# Designing a nanobody against a bacterial GTP pyrophosphokinase

The target is a bacterial GTP pyrophosphokinase, possibly a single domain of the enzyme. Its binding site is largely helical, with a few loop residues alongside. The binder is a nanobody, whose three variable loops, CDR1 to CDR3, sit on a conserved framework.

Target sequence: MLSKAIGIATNAFQGVIDAKGNPYIDHAMRVMSKMDTEEEKIIAVLHDVVEDTEMTLHELQEAGFSRTVLETIGMLTKKPDMKYFDYIEDIHSSELASKIKIAEIEDNQDIMRVRKMSFQTYTAAERVKKTLAILRDEGSGGKF

Starting nanobody: EVQLVESGGGLVQAGGSLRLSCVASGISSDIRSMAWYRQPPGNERDWVATIYYGETFYADSVKGRFTVSRDNAKNTLYLQMNSLEPEDTATYYCWDLSRNIWGQGTLVTVSS

Folding the sequences together gives this model.
């Protein structure tokens, strides 16, 4: 299933770039590489496929991905009318979704340090700090 | 500027083998995150395989028949294609995932 997930993500992100002109698939692969289990890696590489491409959860279901994979990707896909911290609170209810989201945020922070990124606003930095505080504060009680 | 040039395509009989090469020029670091795609005549480009830092991933249609490898000293990515079928006929492209750079392609024709 992992090779299938990588193929789907690679095809779906073909021509998709971030704001800096870098291929989005590279971000997806980096987040995947931070995961431990195959299920986590599948979710990580697919985490933005529904949000950022024409791919649908129905198409992923037809590809044979598990209910846990589909539900977690659904949680990671922000709905247009959802307030940001309501979205983060939904993610926080799932240890699996939280792990993926933390790794995504950490990847973005790592890239900013490596590439000498332009000035960020104070408000953006506070949002990131608050998001991580929420997601990290509700550990799974000994699952680490 | 970074450029990717594929080679090794040609005409081969079904059941035969070919090795494609993708040579990267103008880069200062190793090739790490690369993919092979193919475009069958009259069809869209289709993912074939990915190499990511030392892990390899394959489409179901080529798994067990194709092998990706690299030679970092030569900045070259390889695609070893065995047990070729007529359905493998396509133009094969390499893609650098991190730099968003495509090669020009090399044609593989598999005759029955």
């Amino acid at each position: 299933m992992l090779s299938k997930a990588i193929g789907i993500a690679t095809n779906a992100f073909q021509g998709v770039i971030d704001a800096k002109g870098n291929p989005y698939i590279d971000h997806a692969m980096r987040v995947m590489s931070k995961m431990d289990t195959e299920e986590e890696k599948i979710i990580a590489v697919l985490h933005d496929v529904v949000e950022d491409t024409e791919m649908t959860l129905h198409e992923l279901q037809e590809a044979g991905f598990s209910r846990t994979v589909l539900e977690t990707i659904g949680m990671l896909t922000k709905k247009p009318d959802m307030k940001y911290f309501d979205y983060i609170e939904d993610i926080h209810s799932s240890e699996l979704a939280s792990k993926i989201k933390i790794a995504e945020i950490e990847d973005n922070q790592d890239i900013m340090r490596v590439r000498k990124m332009s000035f960020q606003t104070y408000t953006a930095a506070e949002r990131v700090k608050k998001t991580l505080a929420i997601l990290r504060d509700e550990g799974s009680g000994g699952k680490f | 500027e970074v450029q990717l040039v594929e080679s090794g395509g040609g005409l081969v009989q079904a059941g035969g083998s070919l090795r494609l090469s993708c040579v990267a020029s103008g880069i200062s670091s190793d090739i790490r995150s690369m993919a092979w795609y193919r475009q069958p005549p009259g069809n869209e480009r289709d993912w074939v395989a990915t190499i990511y830092y030392g892990e390899t991933f394959y489409a179901d249609s080529v798994k067990g028949r194709f092998t990706v490898s690299r030679d970092n000293a030569k900045n070259t990515l390889y695609l070893q294609m065995n047990s070729l079928e007529p359905e493998d006929t396509a133009t094969y492209y390499c893609w650098d995932l991190s730099r968003n750079i495509w090669g020009q392609g090399t044609l593989v024709t598999v005759s029955s």

Residues are numbered sequentially along each chain, not by an antibody scheme. All structures and outcomes here are computational predictions, not measurements. Each mutant is built from and compared with the template, the best design so far.

## S29A and Y52F

Q: What is the predicted net effect on binding of S29A with Y52F?

A: A net gain. Binder position 29, in CDR1, has no consistent contact either way. In CDR2, Y52 lies against target M29 and hydrogen-bonds to the backbone of target R30. F52 gives up that bond but rests against both residues, and a plain ring may suit their long, partly greasy side chains.

Elsewhere, binder W47, F57 and W95 gain contacts with target S3, M32 and Q14, respectively, while binder N100 leaves target P23. Neither mutation can take sole credit, and both enter the template.

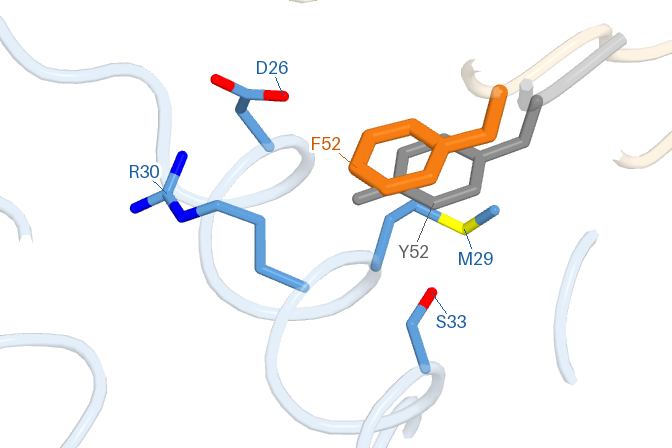
Y52F near target D26, M29, R30 and S33, with the old side chain gray, the new one orange and target residues blue. Each close-up shows one of several predicted models, with close polar atoms joined by dashes; the text counts only contacts that most of the models share.

## S33A and W95Y

Q: Evaluate S33A with W95Y: is the predicted binder better, worse or equivalent?

A: About equivalent. Binder position 33, in CDR1, only grazes target D26 as either serine or alanine. In CDR3, W95 lies against target T10, Q14 and I25, whereas the smaller Y95 merely brushes G15, P23 and I25. Shifts elsewhere may compensate, including a new contact between binder N100 and target I17. The template stays.

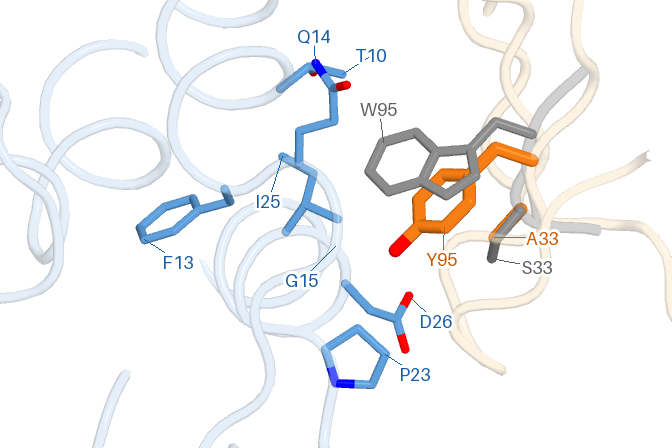
W95Y and S33A with target T10, Q14, G15, P23, I25 and D26.

## N100H

Q: Is the N100H mutant predicted to bind more strongly?

A: No, far more weakly. Binder N100, in CDR3, lightly touches target G15, and with histidine the complex cannot be modelled reliably. A ring may crowd this target loop, but there are no contacts to confirm it. N100 stays.

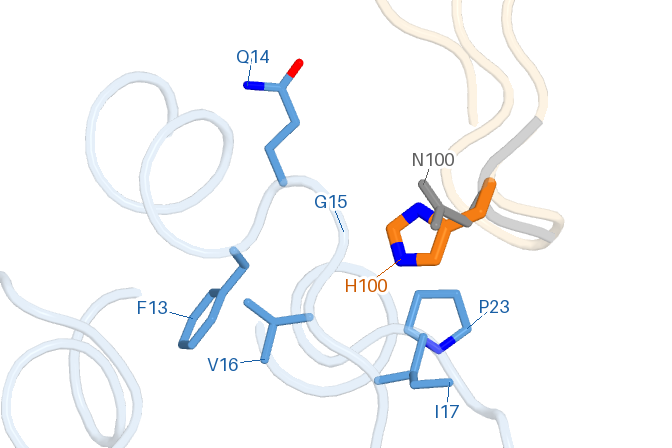
N100H beside target Q14, G15, I17 and P23.

## S33H

Q: Is S33H bad news for predicted binding?

A: Yes, it suffers. Where the binder's serine hardly reaches target D26, histidine meets I25, D26 and M29 and hydrogen-bonds to D26. However, binder W95 loses target I25. The newcomer may displace a more useful contact, so touching more of the target need not help. The serine stays.

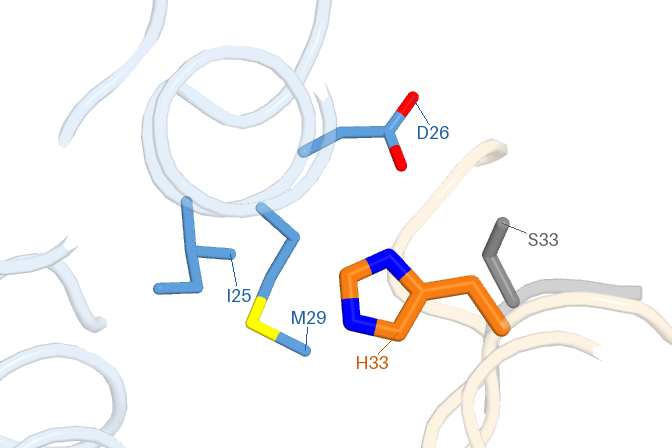
S33H with target I25, D26 and M29.

## S33Q

Q: Does S33Q leave predicted binding better or worse?

A: Much worse. The binder's light touch on target D26 gives way to a complex with no dependable placement. Glutamine, like histidine, is bigger than serine, while alanine was tolerated in a double mutant. This suggests that binder position 33 favors small side chains. The template is unchanged.

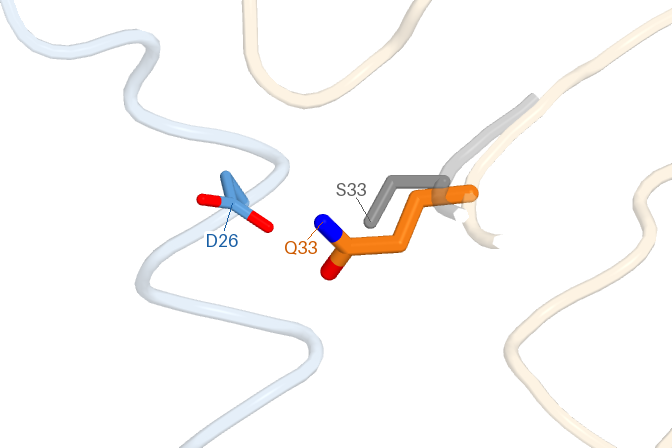
S33Q next to target D26.

## L97F

Q: Is L97F worth pursuing for binding?

A: Yes, it is predicted to bind better. In CDR3, binder L97 contacts only target I25, while F97 extends across I25, D26 and M29. The broad ring probably covers this partly hydrophobic helix surface more fully. F97 joins the template.

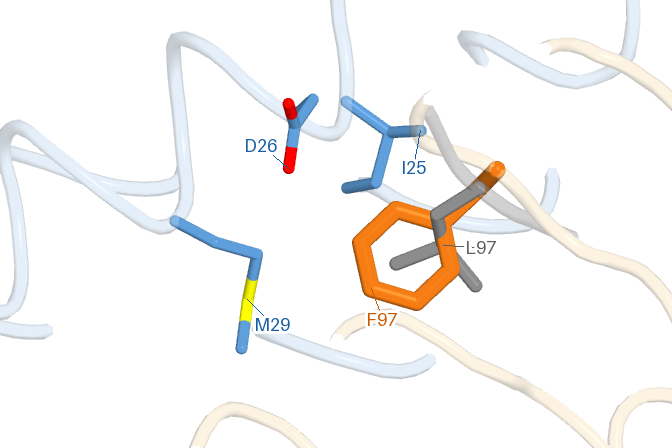
L97F against target I25, D26 and M29.

## Y58L and F97G

Q: What net effect on binding is expected from Y58L with F97G?

A: A large loss, with no trustworthy model of the complex. Binder Y58, in CDR2, only skims target S3, whereas F97 covers target I25, D26 and M29. Removing that ring is the likelier cause, though the pair cannot be separated. Neither is kept.

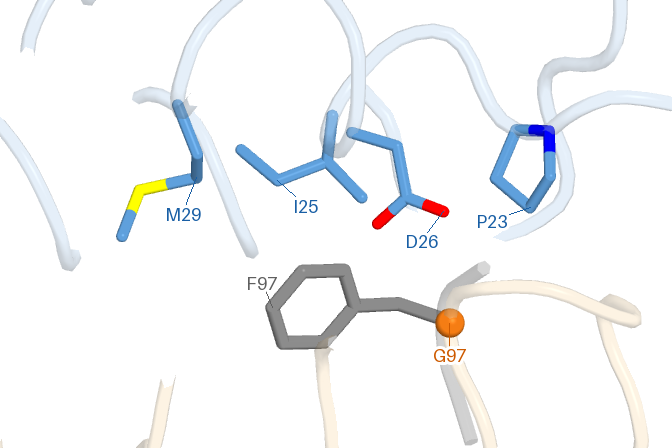
F97G with target P23, I25, D26 and M29.

## F52Y and F97L

Q: Judge F52Y with F97L: better, worse or equivalent in predicted binding?

A: Far worse. Both positions revert to their starting residues. Binder Y52 still lies against target M29 and R30, but L97 keeps only I25, losing D26 and M29. The contacts point toward position 97 without clearing the tyrosine. Both phenylalanines stay.

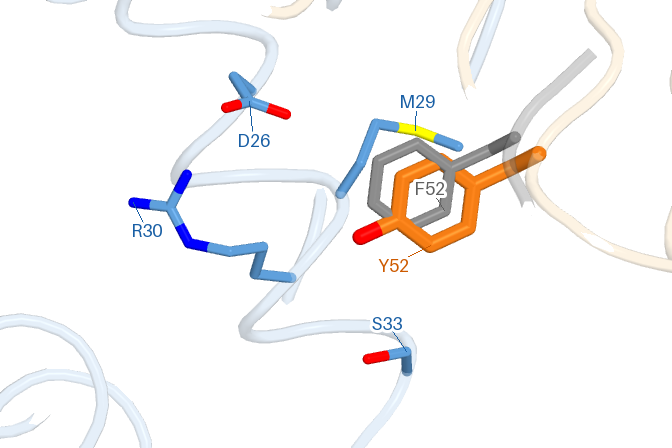
F52Y near target D26, M29, R30 and S33.

## S98T and R99L

Q: Do S98T and R99L together make a stronger predicted binder?

A: No, a much weaker one, whose placement is uncertain. In the template's CDR3, S98 grazes target P23 and D26, and R99 grazes P23. Such faint contacts do not explain the loss. Added branching or the missing charge might disturb the loop. Both mutations are dropped.

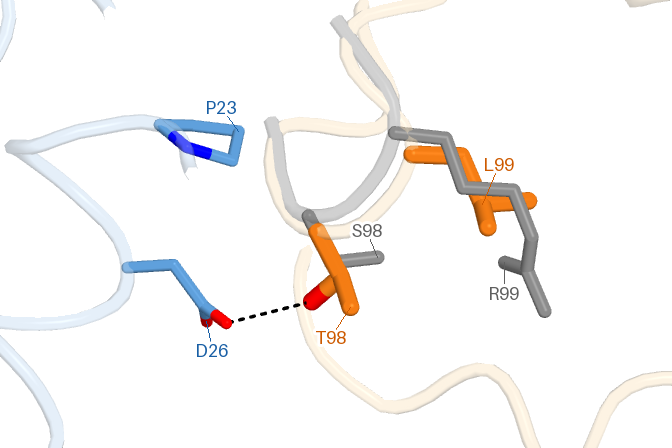
S98T and R99L beside target P23 and D26.

## Y53R

Q: Does Y53R spell trouble for predicted binding?

A: No, it improves. Binder Y53, in CDR2, has no lasting contact, but R53 hydrogen-bonds to the target's S33. Arginine's long, flexible side chain ends in hydrogen-bond donors, which plausibly lets it reach a partner that tyrosine misses. R53 enters the template.

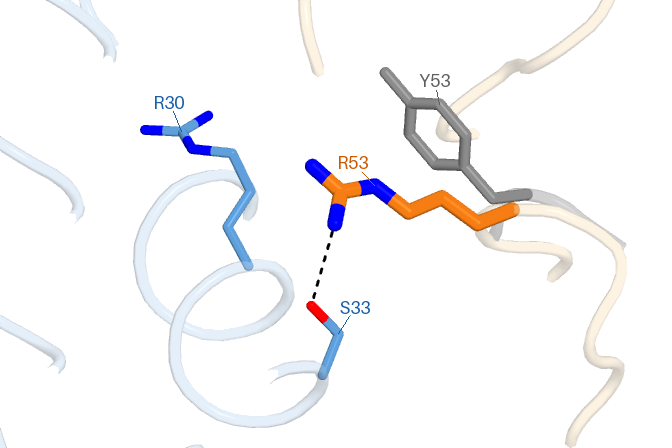
Y53R with target R30 and S33.

## F52L

Q: Is modelled binding better or worse after F52L?

A: Far worse. Binder F52 rests against target M29 and R30, and with leucine no reliable arrangement emerges. Leucine is hydrophobic too, so the ring's size and flatness probably matter. F52 stays.

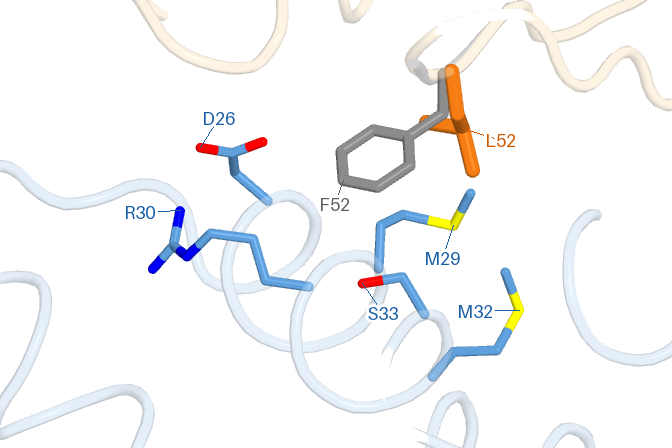
F52L, laid onto the earlier design's pose, near target M29, R30 and S33.

## S28G

Q: Does S28G merit pursuing?

A: Not for binding, which is predicted to stay about the same. Binder position 28, in CDR1, does not consistently meet the target as serine or glycine, so little appears to be at stake. The template keeps S28.

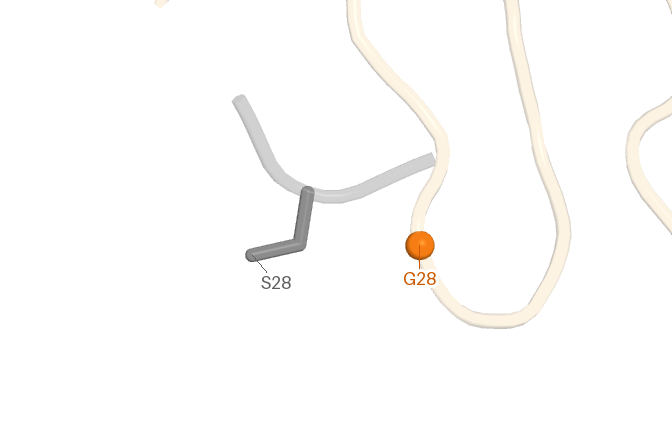
S28G, with no target residue close enough to be drawn.

## F52G and F97Y

Q: What is the computed net effect on binding of F52G with F97Y?

A: A large loss, and the complex cannot be placed with confidence. Glycine removes the binder ring lying against target M29 and R30, while tyrosine adds a hydroxyl to the one covering I25, D26 and M29. Given F52L, the glycine could be enough, so Y97 cannot be judged. Neither is kept.

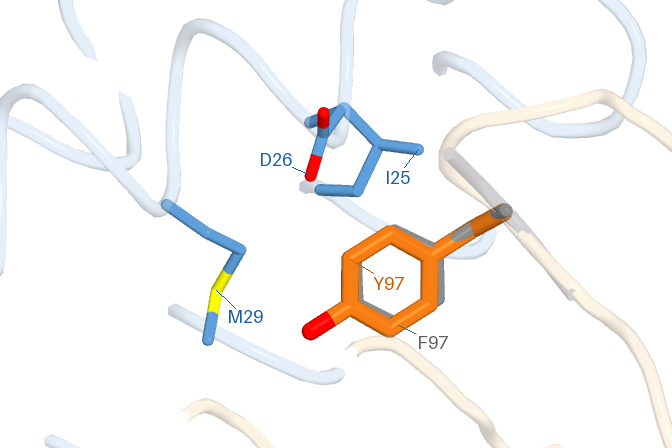
F97Y, laid onto the earlier design's pose, with target I25, D26 and M29.

## F57Y

Q: How does F57Y rate in predicted binding: better, worse or equivalent?

A: Roughly equivalent. In this template, CDR2 residue F57 contacts target I6. Tyrosine keeps that contact and also reaches target M29, with no clear benefit. Either ring seems to serve, and F57 stays.

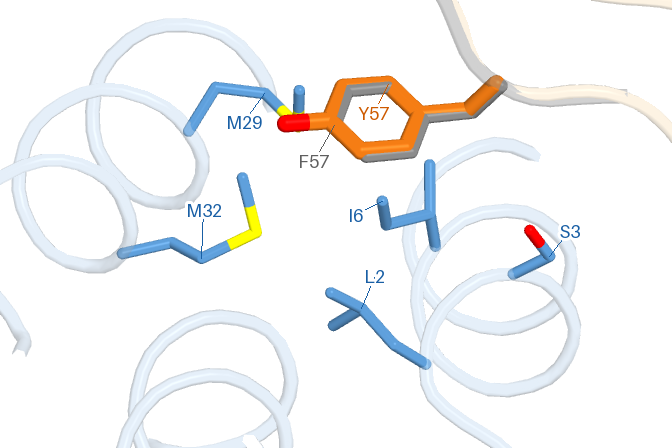
F57Y among target L2, S3, I6, M29 and M32.

## F97L

Q: Is the F97L mutant expected to bind more strongly?

A: No, much more weakly. Binder L97 retains target I25 but loses D26 and M29, and framework residue Y37 loses a hydrogen bond to the backbone of target N11. Made alone, this reversal confirms the modelled preference for phenylalanine and suggests that its ring also helps seat the rest of the interface. F97 stays.

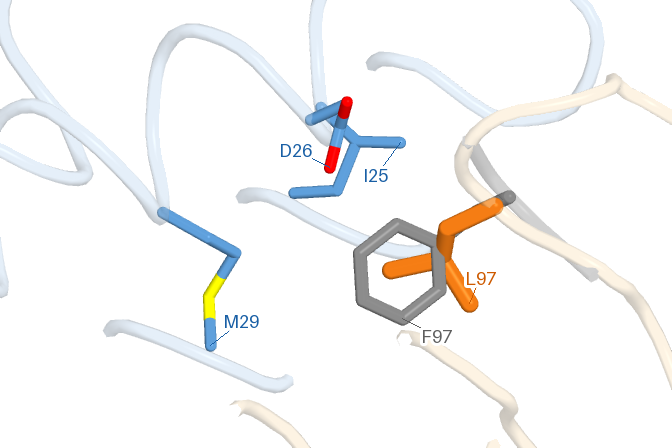
F97L against target I25, D26 and M29.

## S33H and N100F

Q: Is S33H with N100F bad news for predicted binding?

A: Yes, it falls sharply, leaving no credible placement. In the template, binder S33 brushes target D26 and binder N100 lies against target I17. Both positions gain bulk, which fared poorly at each before, so either could be responsible. The template stands.

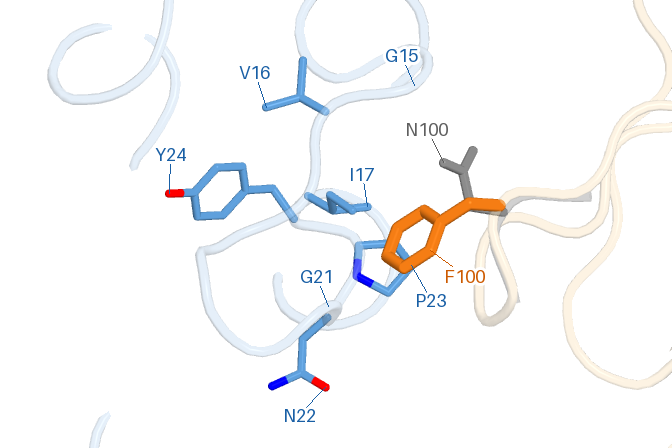
N100F, laid onto the earlier design's pose, near target G15, I17 and P23.

## The resulting design

The best design is the Y53R mutant, which also carries S29A, Y52F and L97F. It is predicted to bind far better than the start, with moderate confidence in the modelled interface.

Final nanobody: EVQLVESGGGLVQAGGSLRLSCVASGISADIRSMAWYRQPPGNERDWVATIFRGETFYADSVKGRFTVSRDNAKNTLYLQMNSLEPEDTATYYCWDFSRNIWGQGTLVTVSS

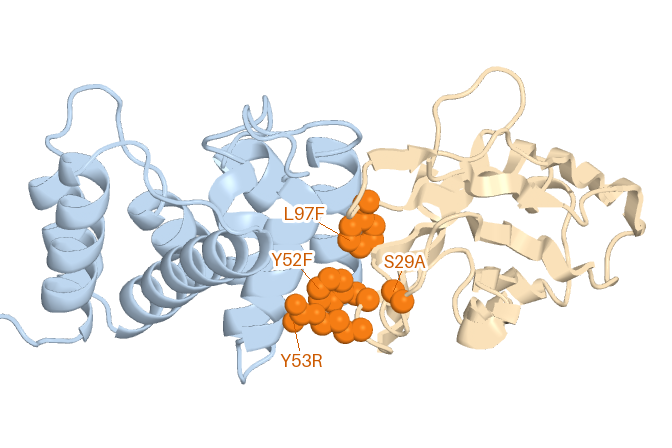
The whole final complex, with the target pale blue, the binder pale orange and side chains that differ from the start as orange spheres.

## What this target wants

The predictions favor two aromatic rings against the target helix bearing M29: binder F97 over target I25, D26 and M29, and binder F52 against target M29 and R30. Leucine is a poor substitute at either. They also favor arginine at binder position 53, hydrogen-bonding to target S33, and accept phenylalanine or tyrosine at binder position 57, against target I6.

Binder W95 contacts target T10, Q14 and I25, though tyrosine was tolerated there alongside S33A. Framework residues complete the interface, although none was varied: Y37 meets target T10, N11 and Q14, hydrogen-bonding to the first two, W47 covers S3, G7 and T10, and W102 touches Q14.

The predictions argue against enlarging binder S33, putting a ring at binder position 100, or combining S98T with R99L. Even positions that touch the target only lightly can be costly to change.